# Mutations in a minibinder against a YetF domain protein

The target is the YetF C-terminal domain-containing protein from Paenibacillus.

Target sequence: MPAQIKYASLPLPLIMNGKVMDKNLEQISQTRFWLKNQIQFRGLKHFKEINLCTLDHKGRMYIVTGE

Starting binder sequence: GEEEEEVREVKQEELEEALEIFRIAKKHIRKLAKRHGGDKSYDEAFESIMNKDFDDFVKLLESTTDPEDPQFRLSLFMHALLEKVQDVEDKLRR

This is the structural model for those sequences.
Amino acid sequence: MPAQIKYASLPLPLIMNGKVMDKNLEQISQTRFWLKNQIQFRGLKHFKEINLCTLDHKGRMYIVTGE
Amino acid sequence: GEEEEEVREVKQEELEEALEIFRIAKKHIRKLAKRHGGDKSYDEAFESIMNKDFDDFVKLLESTTDPEDPQFRLSLFMHALLEKVQDVEDKLRR
Repeated sequence: MPAQIKYASLPLPLIMNGKVMDKNLEQISQTRFWLKNQIQFRGLKHFKEINLCTLDHKGRMYIVTGE
Repeated sequence: GEEEEEVREVKQEELEEALEIFRIAKKHIRKLAKRHGGDKSYDEAFESIMNKDFDDFVKLLESTTDPEDPQFRLSLFMHALLEKVQDVEDKLRR
């Protein structure tokens, strides 16, 4: 490890099993409207299509679609 | 360093969310393996992911007194797992 380890937060789930995690959206000061725009930009239409959507502290969004 | 956020203790809610993320990722990998059963191109990646066990992750968290270390390792593990899952999906979709 380097001489100093920077803070690294856990990936924050925004959608789990097709359900929006509203509490976590509030934590990042965002809304379901913002989230809908994020997934639509990526070619997805409905939260229920998404098994997992996470956001890390660097702003990276990981999306797992499917059943 | 431009990172001004402070290290925080892992809260019970955060641990529970990480556990659920891990379960979803493992379930997804199992579904991919089931759909592509017998496909040798998945064997190594599948075995690598399924050999990771959440219990081993919890033991690592319990064995350290540095909250930054356990949270950092969990974050790295979860990001690596999610990236690998997405790589597998991308290869399937071509």

All structures and effects described here are computed predictions, and none has been tested by experiment.

## The helical framework

The first candidate carries E5->D in binder helix 1. The starting design cannot be placed reliably on the target, so the contacts of E5 are unknown. In the prediction, the mutation seems not to matter for binding, and the starting design remains the parent. D5 makes no consistent contact, which may explain why a shorter acid changes little.

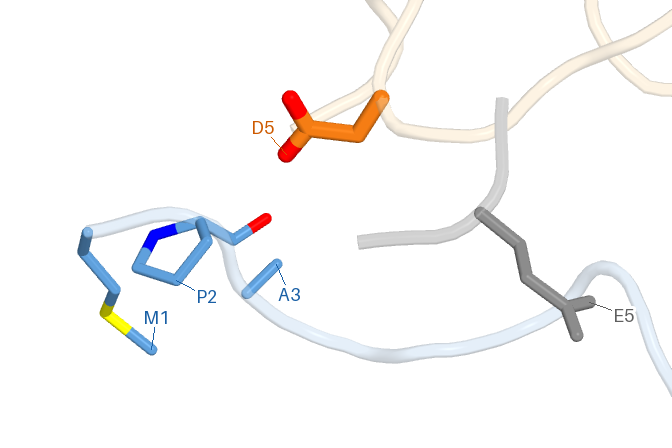
E5->D near target M1, P2 and A3, with the old binder overlaid on the new pose, the old side chain gray, the new one orange and target residues blue. Each close-up shows one of several predicted models, with close polar atoms joined by dashes; the discussion ignores those that don't recur across predictions.

K31->P changes another helix 1 residue with unknown contacts. According to the prediction, this variant binds worse than the parent, and it is dropped. Its placement is also uncertain. Proline lacks a backbone amide hydrogen and may disrupt the helix.

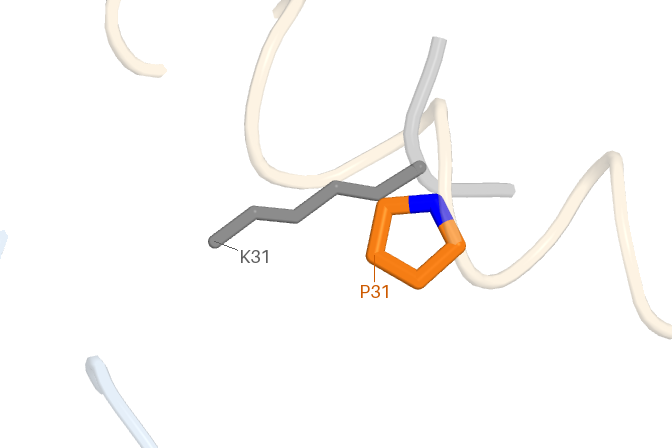
K31->P, with the old binder overlaid on the new pose and no target residue close enough to draw.

L82->T replaces a helix 3 leucine, again without defined contacts. The mutation is predicted to be unfavorable for binding and is discarded. No reliable binding geometry emerges, but threonine plausibly costs both nonpolar surface and helix stability.

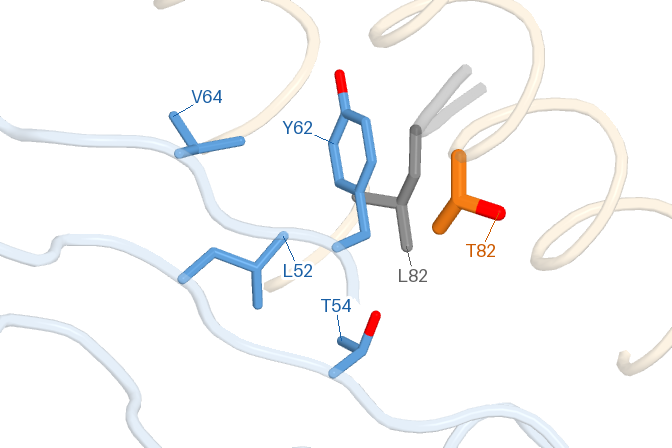
L82->T with target L52, T54, Y62 and V64.

The next candidate combines R30->A in helix 1, D66->S in a loop and P70->A in helix 3, all at sites with unknown contacts. The computed result is improved binding, and this becomes the parent. None of the new residues contacts the target consistently, so the benefit is probably indirect. Removing proline may steady helix 3, although the three effects cannot be separated.

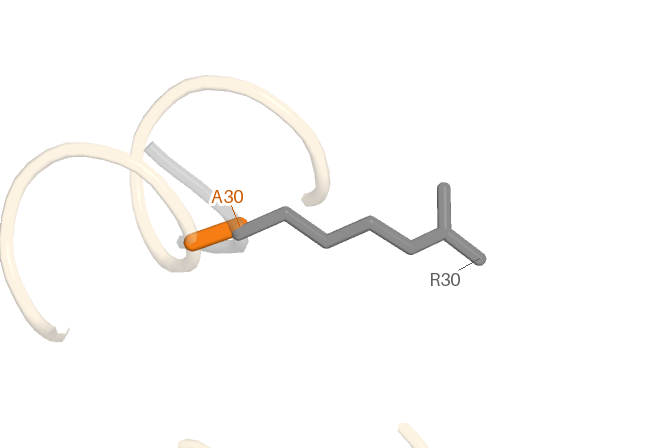
R30->A, with no target residue close enough to draw.

## Contacts around target A8 to P13 and Y62

E17->Q alters a helix 1 residue resting on target P13, while M78->V alters a helix 3 residue against target P11. The modelled interaction loses strength against the parent, which is retained. The candidate has no dependable placement. Valine may be too short to cover target P11, or the lost charge may matter.

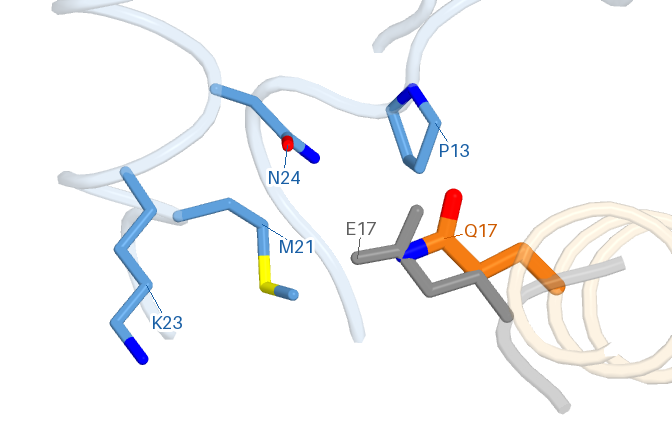
E17->Q with target P13, M21, K23 and N24.

Q71->R replaces a helix 3 glutamine that touches target Y7 and L10. In the model it seems to help binding, and it is carried forward. R71 lies against target A8 and L10 and hydrogen-bonds to the A8 backbone. Binder S75 and H79 lose their bonds to the backbone of target A8 and S9, respectively, and H79 leaves target D56. Arginine's reach and hydrogen-bond donors suit exposed carbonyls, which may outweigh those losses.

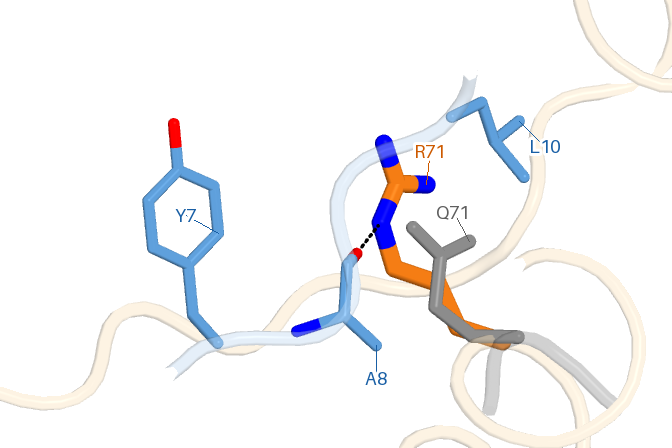
Q71->R with target Y7, A8 and L10.

E5->P and I24->V both fall in helix 1, where E5 grazes target K6 and I24 meets target N51 and L52. The variant is predicted to bind far worse than the parent and is rejected. V24 keeps both partners and P5 has no stable contact, while binder R71 loses its backbone bond and H79 regains target D56. Helix distortion or looser packing by the smaller valine could be responsible.

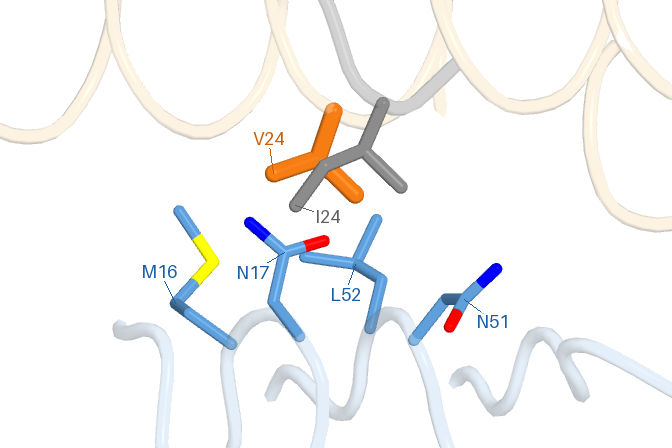
I24->V with target M16, N17, N51 and L52.

R8->M, at a helix 1 site without regular contacts, accompanies L82->F, where leucine sits among target P11, T54 and Y62. The pair is computed to be strongly unfavorable for binding and is not kept. The binder can no longer be placed with confidence. The rigid ring may crowd a site that fits leucine, though an effect of R8->M is not excluded.

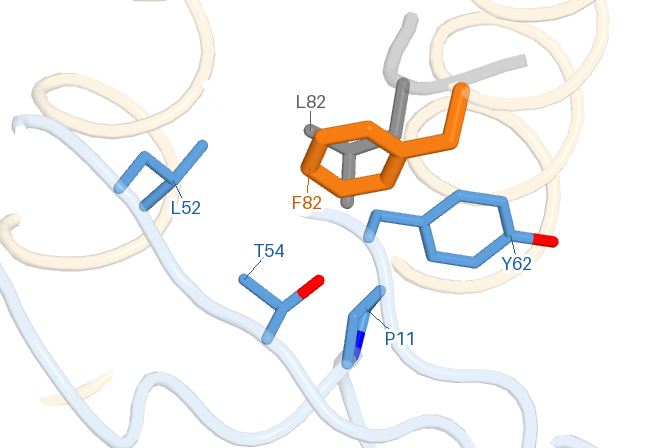
L82->F with target P11, L52, T54 and Y62.

H79->I and L82->M change two helix 3 residues that share target P11. The predicted outcome is poorer binding, so the parent stays. I79 now touches target H57, M82 touches target L52 and Y62, and binder S75 loses a bond to the backbone of target S9. Both mutated positions have left target P11, suggesting that covering its nonpolar ring matters.

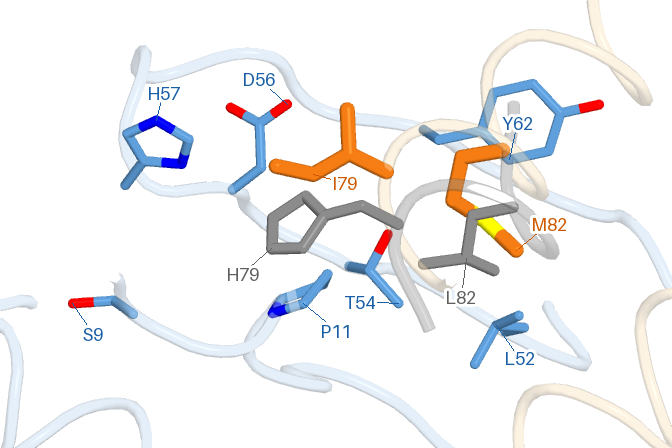
H79->I and L82->M with target S9, P11, L52, T54, D56, H57 and Y62.

E5->W changes the residue that brushes target K6, and Q86->L changes a helix 3 residue lying against target Y62. The predicted interaction is far weaker than the parent's, and the candidate is set aside. It has no reliable placement, so contacts cannot explain the loss or assign it to either mutation.

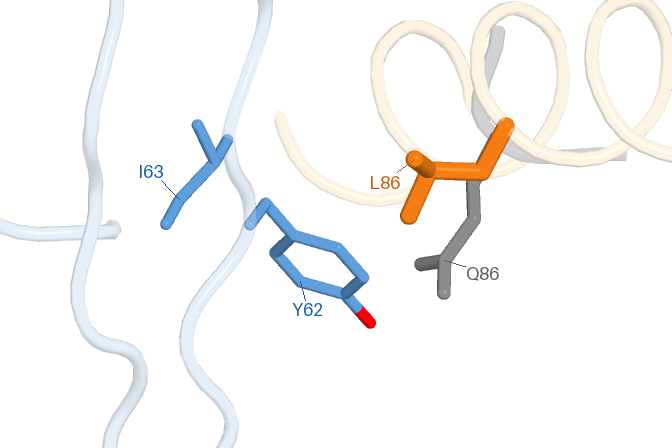
Q86->L with target Y62 and I63.

## Helix 1 and the surface around target M16 and L52

E20->T and A25->L come together in helix 1. E20 touches target M16 and hydrogen-bonds to target N17, whereas A25 has no lasting contact. In the prediction the pair seems to help binding, and it defines the new parent. T20 keeps the M16 contact without the hydrogen bond, and L25 reaches target L52. Binder I24 adds target M16 and N17, and H79 bonds to the backbone of target S9. Broader nonpolar packing is a likely reason, but neither mutation is tested alone.

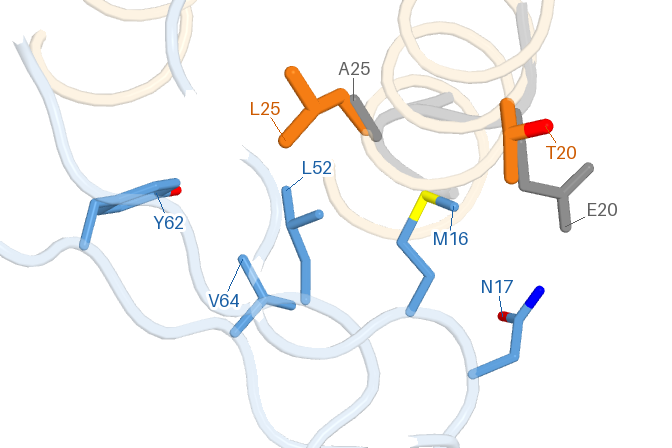
E20->T and A25->L with target M16, N17, L52, Y62 and V64.

E14->Y and I24->P also lie in helix 1. E14 touches target L10, and I24 spans target M16, N17, N51 and L52. According to the prediction, the variant binds far worse than the parent, and it is dropped. It has no well-defined position on the target. A proline here could both bend the helix and remove packing, although this candidate alone cannot separate the mutations.

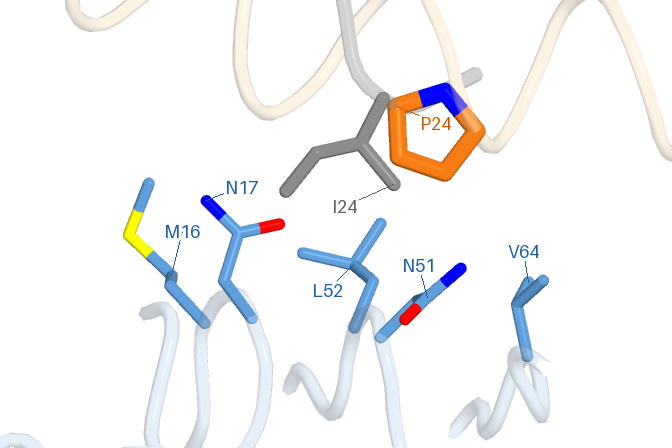
I24->P with target M16, N17, N51, L52 and V64.

E17->N is paired with R71->S. E17 rests on target P13 and hydrogen-bonds to target N24, while R71 bonds to the backbone of target A8. The combination is predicted to be unfavorable for binding and is discarded. Binder N17 keeps only target P13, and S71 has no regular partner. Binder I24 loses target M16 and N17, though M78 gains target L10. The shorter side chains probably cannot span the original hydrogen bonds.

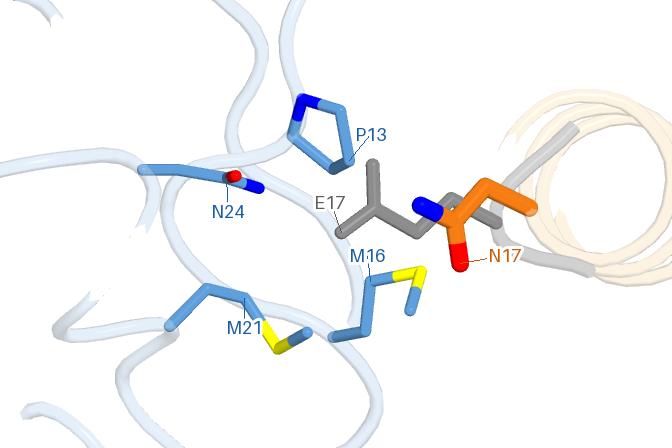
E17->N with target P13, M16, M21 and N24.

E14->Y is next made alone, replacing the glutamate that touches target L10. The computed outcome is improved binding, and the mutation is kept. Y14 itself has no persistent contact. Binder I21 gains target M16, and R71 and S75 gain bonds to the backbone of target S9 and A8, respectively. Binder E17 loses its bond to target N24, and I24 loses target M16 and L52. The benefit may come from a shift in how the binder sits. This result also implicates I24->P in the earlier paired loss.

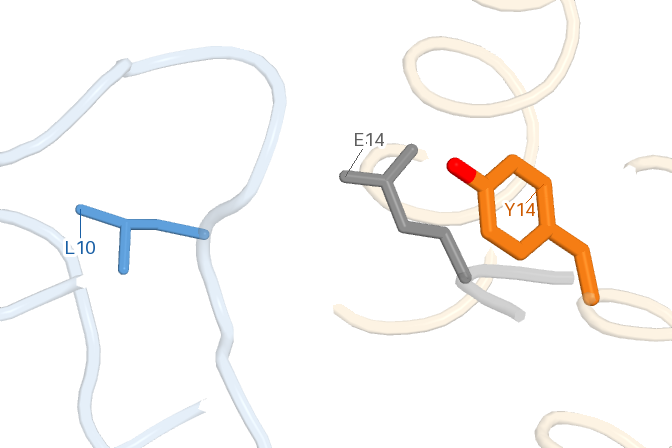
E14->Y with target L10.

E17->Q, T20->E and R23->E redistribute charge along helix 1. E17 and T20 both touch target M16, while R23 has no consistent partner. The modelled interaction loses strength against the parent, which is retained. Q17 and E20 keep the M16 contacts, E20 adds a hydrogen bond to target N17, and E23 remains unengaged. These contacts do not explain the decline.

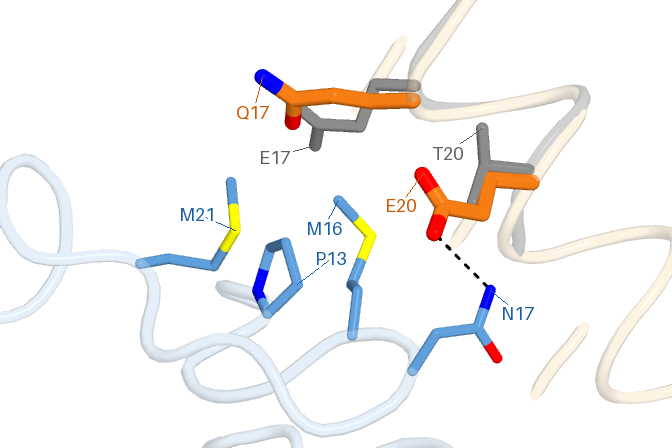
E17->Q and T20->E with target P13, M16, N17 and M21.

Another candidate combines T20->E with L61->V in helix 2 and Q86->R. T20 touches target M16, Q86 lies against target Y62, and L61 makes no regular target contact. In the model the set seems to hurt binding, and it is not adopted. E20 again touches target M16 and bonds to target N17, but R86 only grazes target Y62. V61 stays unengaged, and binder R71 and S75 lose their bonds to target S9 and A8. Both candidates restoring E20 fare worse, hinting that its bond may not repay the cost of a charge beside methionine, though neither isolates it.

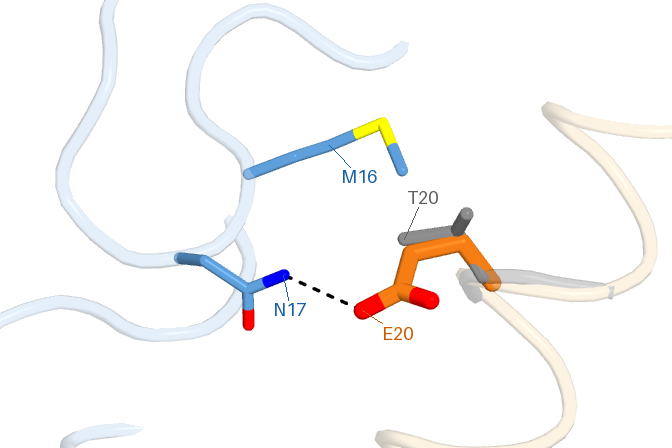
T20->E with target M16 and N17.

## The complete interface

The best design carries E14->Y, E20->T, A25->L, R30->A, D66->S, P70->A and Q71->R. It is predicted to bind far better than the starting design, with a confidently modelled interface.

Final binder sequence: GEEEEEVREVKQEYLEEALTIFRILKKHIAKLAKRHGGDKSYDEAFESIMNKDFDDFVKLLESTTSPEDARFRLSLFMHALLEKVQDVEDKLRR

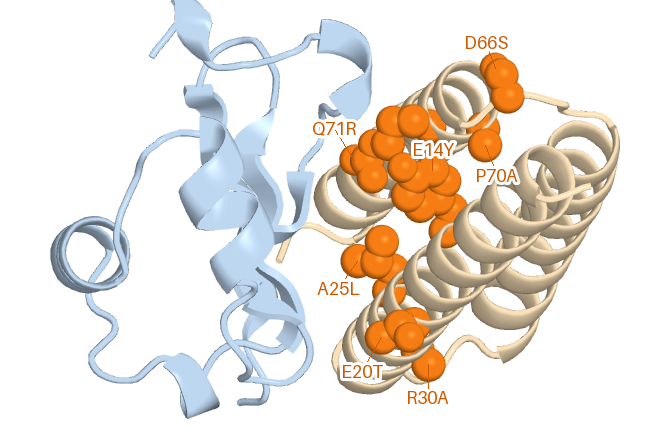
The final complex, with the target pale blue, the binder pale orange and side chains that differ from the start as orange spheres.

The predictions favor a largely nonpolar face built from two helices. In helix 1, aliphatic I21, I24 and L25 together cover target P13, M16, N17, N51 and L52. Binder E17 and the small, uncharged T20 flank target M16, and H28 meets target V64. In helix 3, M78, H79 and L82 gather on target P11, with L82 also reaching target T54 and Y62. Every candidate replacing that leucine is predicted to bind worse.

Around this core, the favored design uses polar side chains: the long donor R71 and the small S75 bond to the target backbone at S9 and A8, while Q86 and E89 engage target Y62. Tyrosine is favored over glutamate at binder position 14, apparently indirectly. Although much of the evidence comes from combined mutations, the predictions argue against prolines in helix 1, shorter side chains at binder positions 24, 71 and 78, glutamate at 20, and replacing E17, H79 or Q86.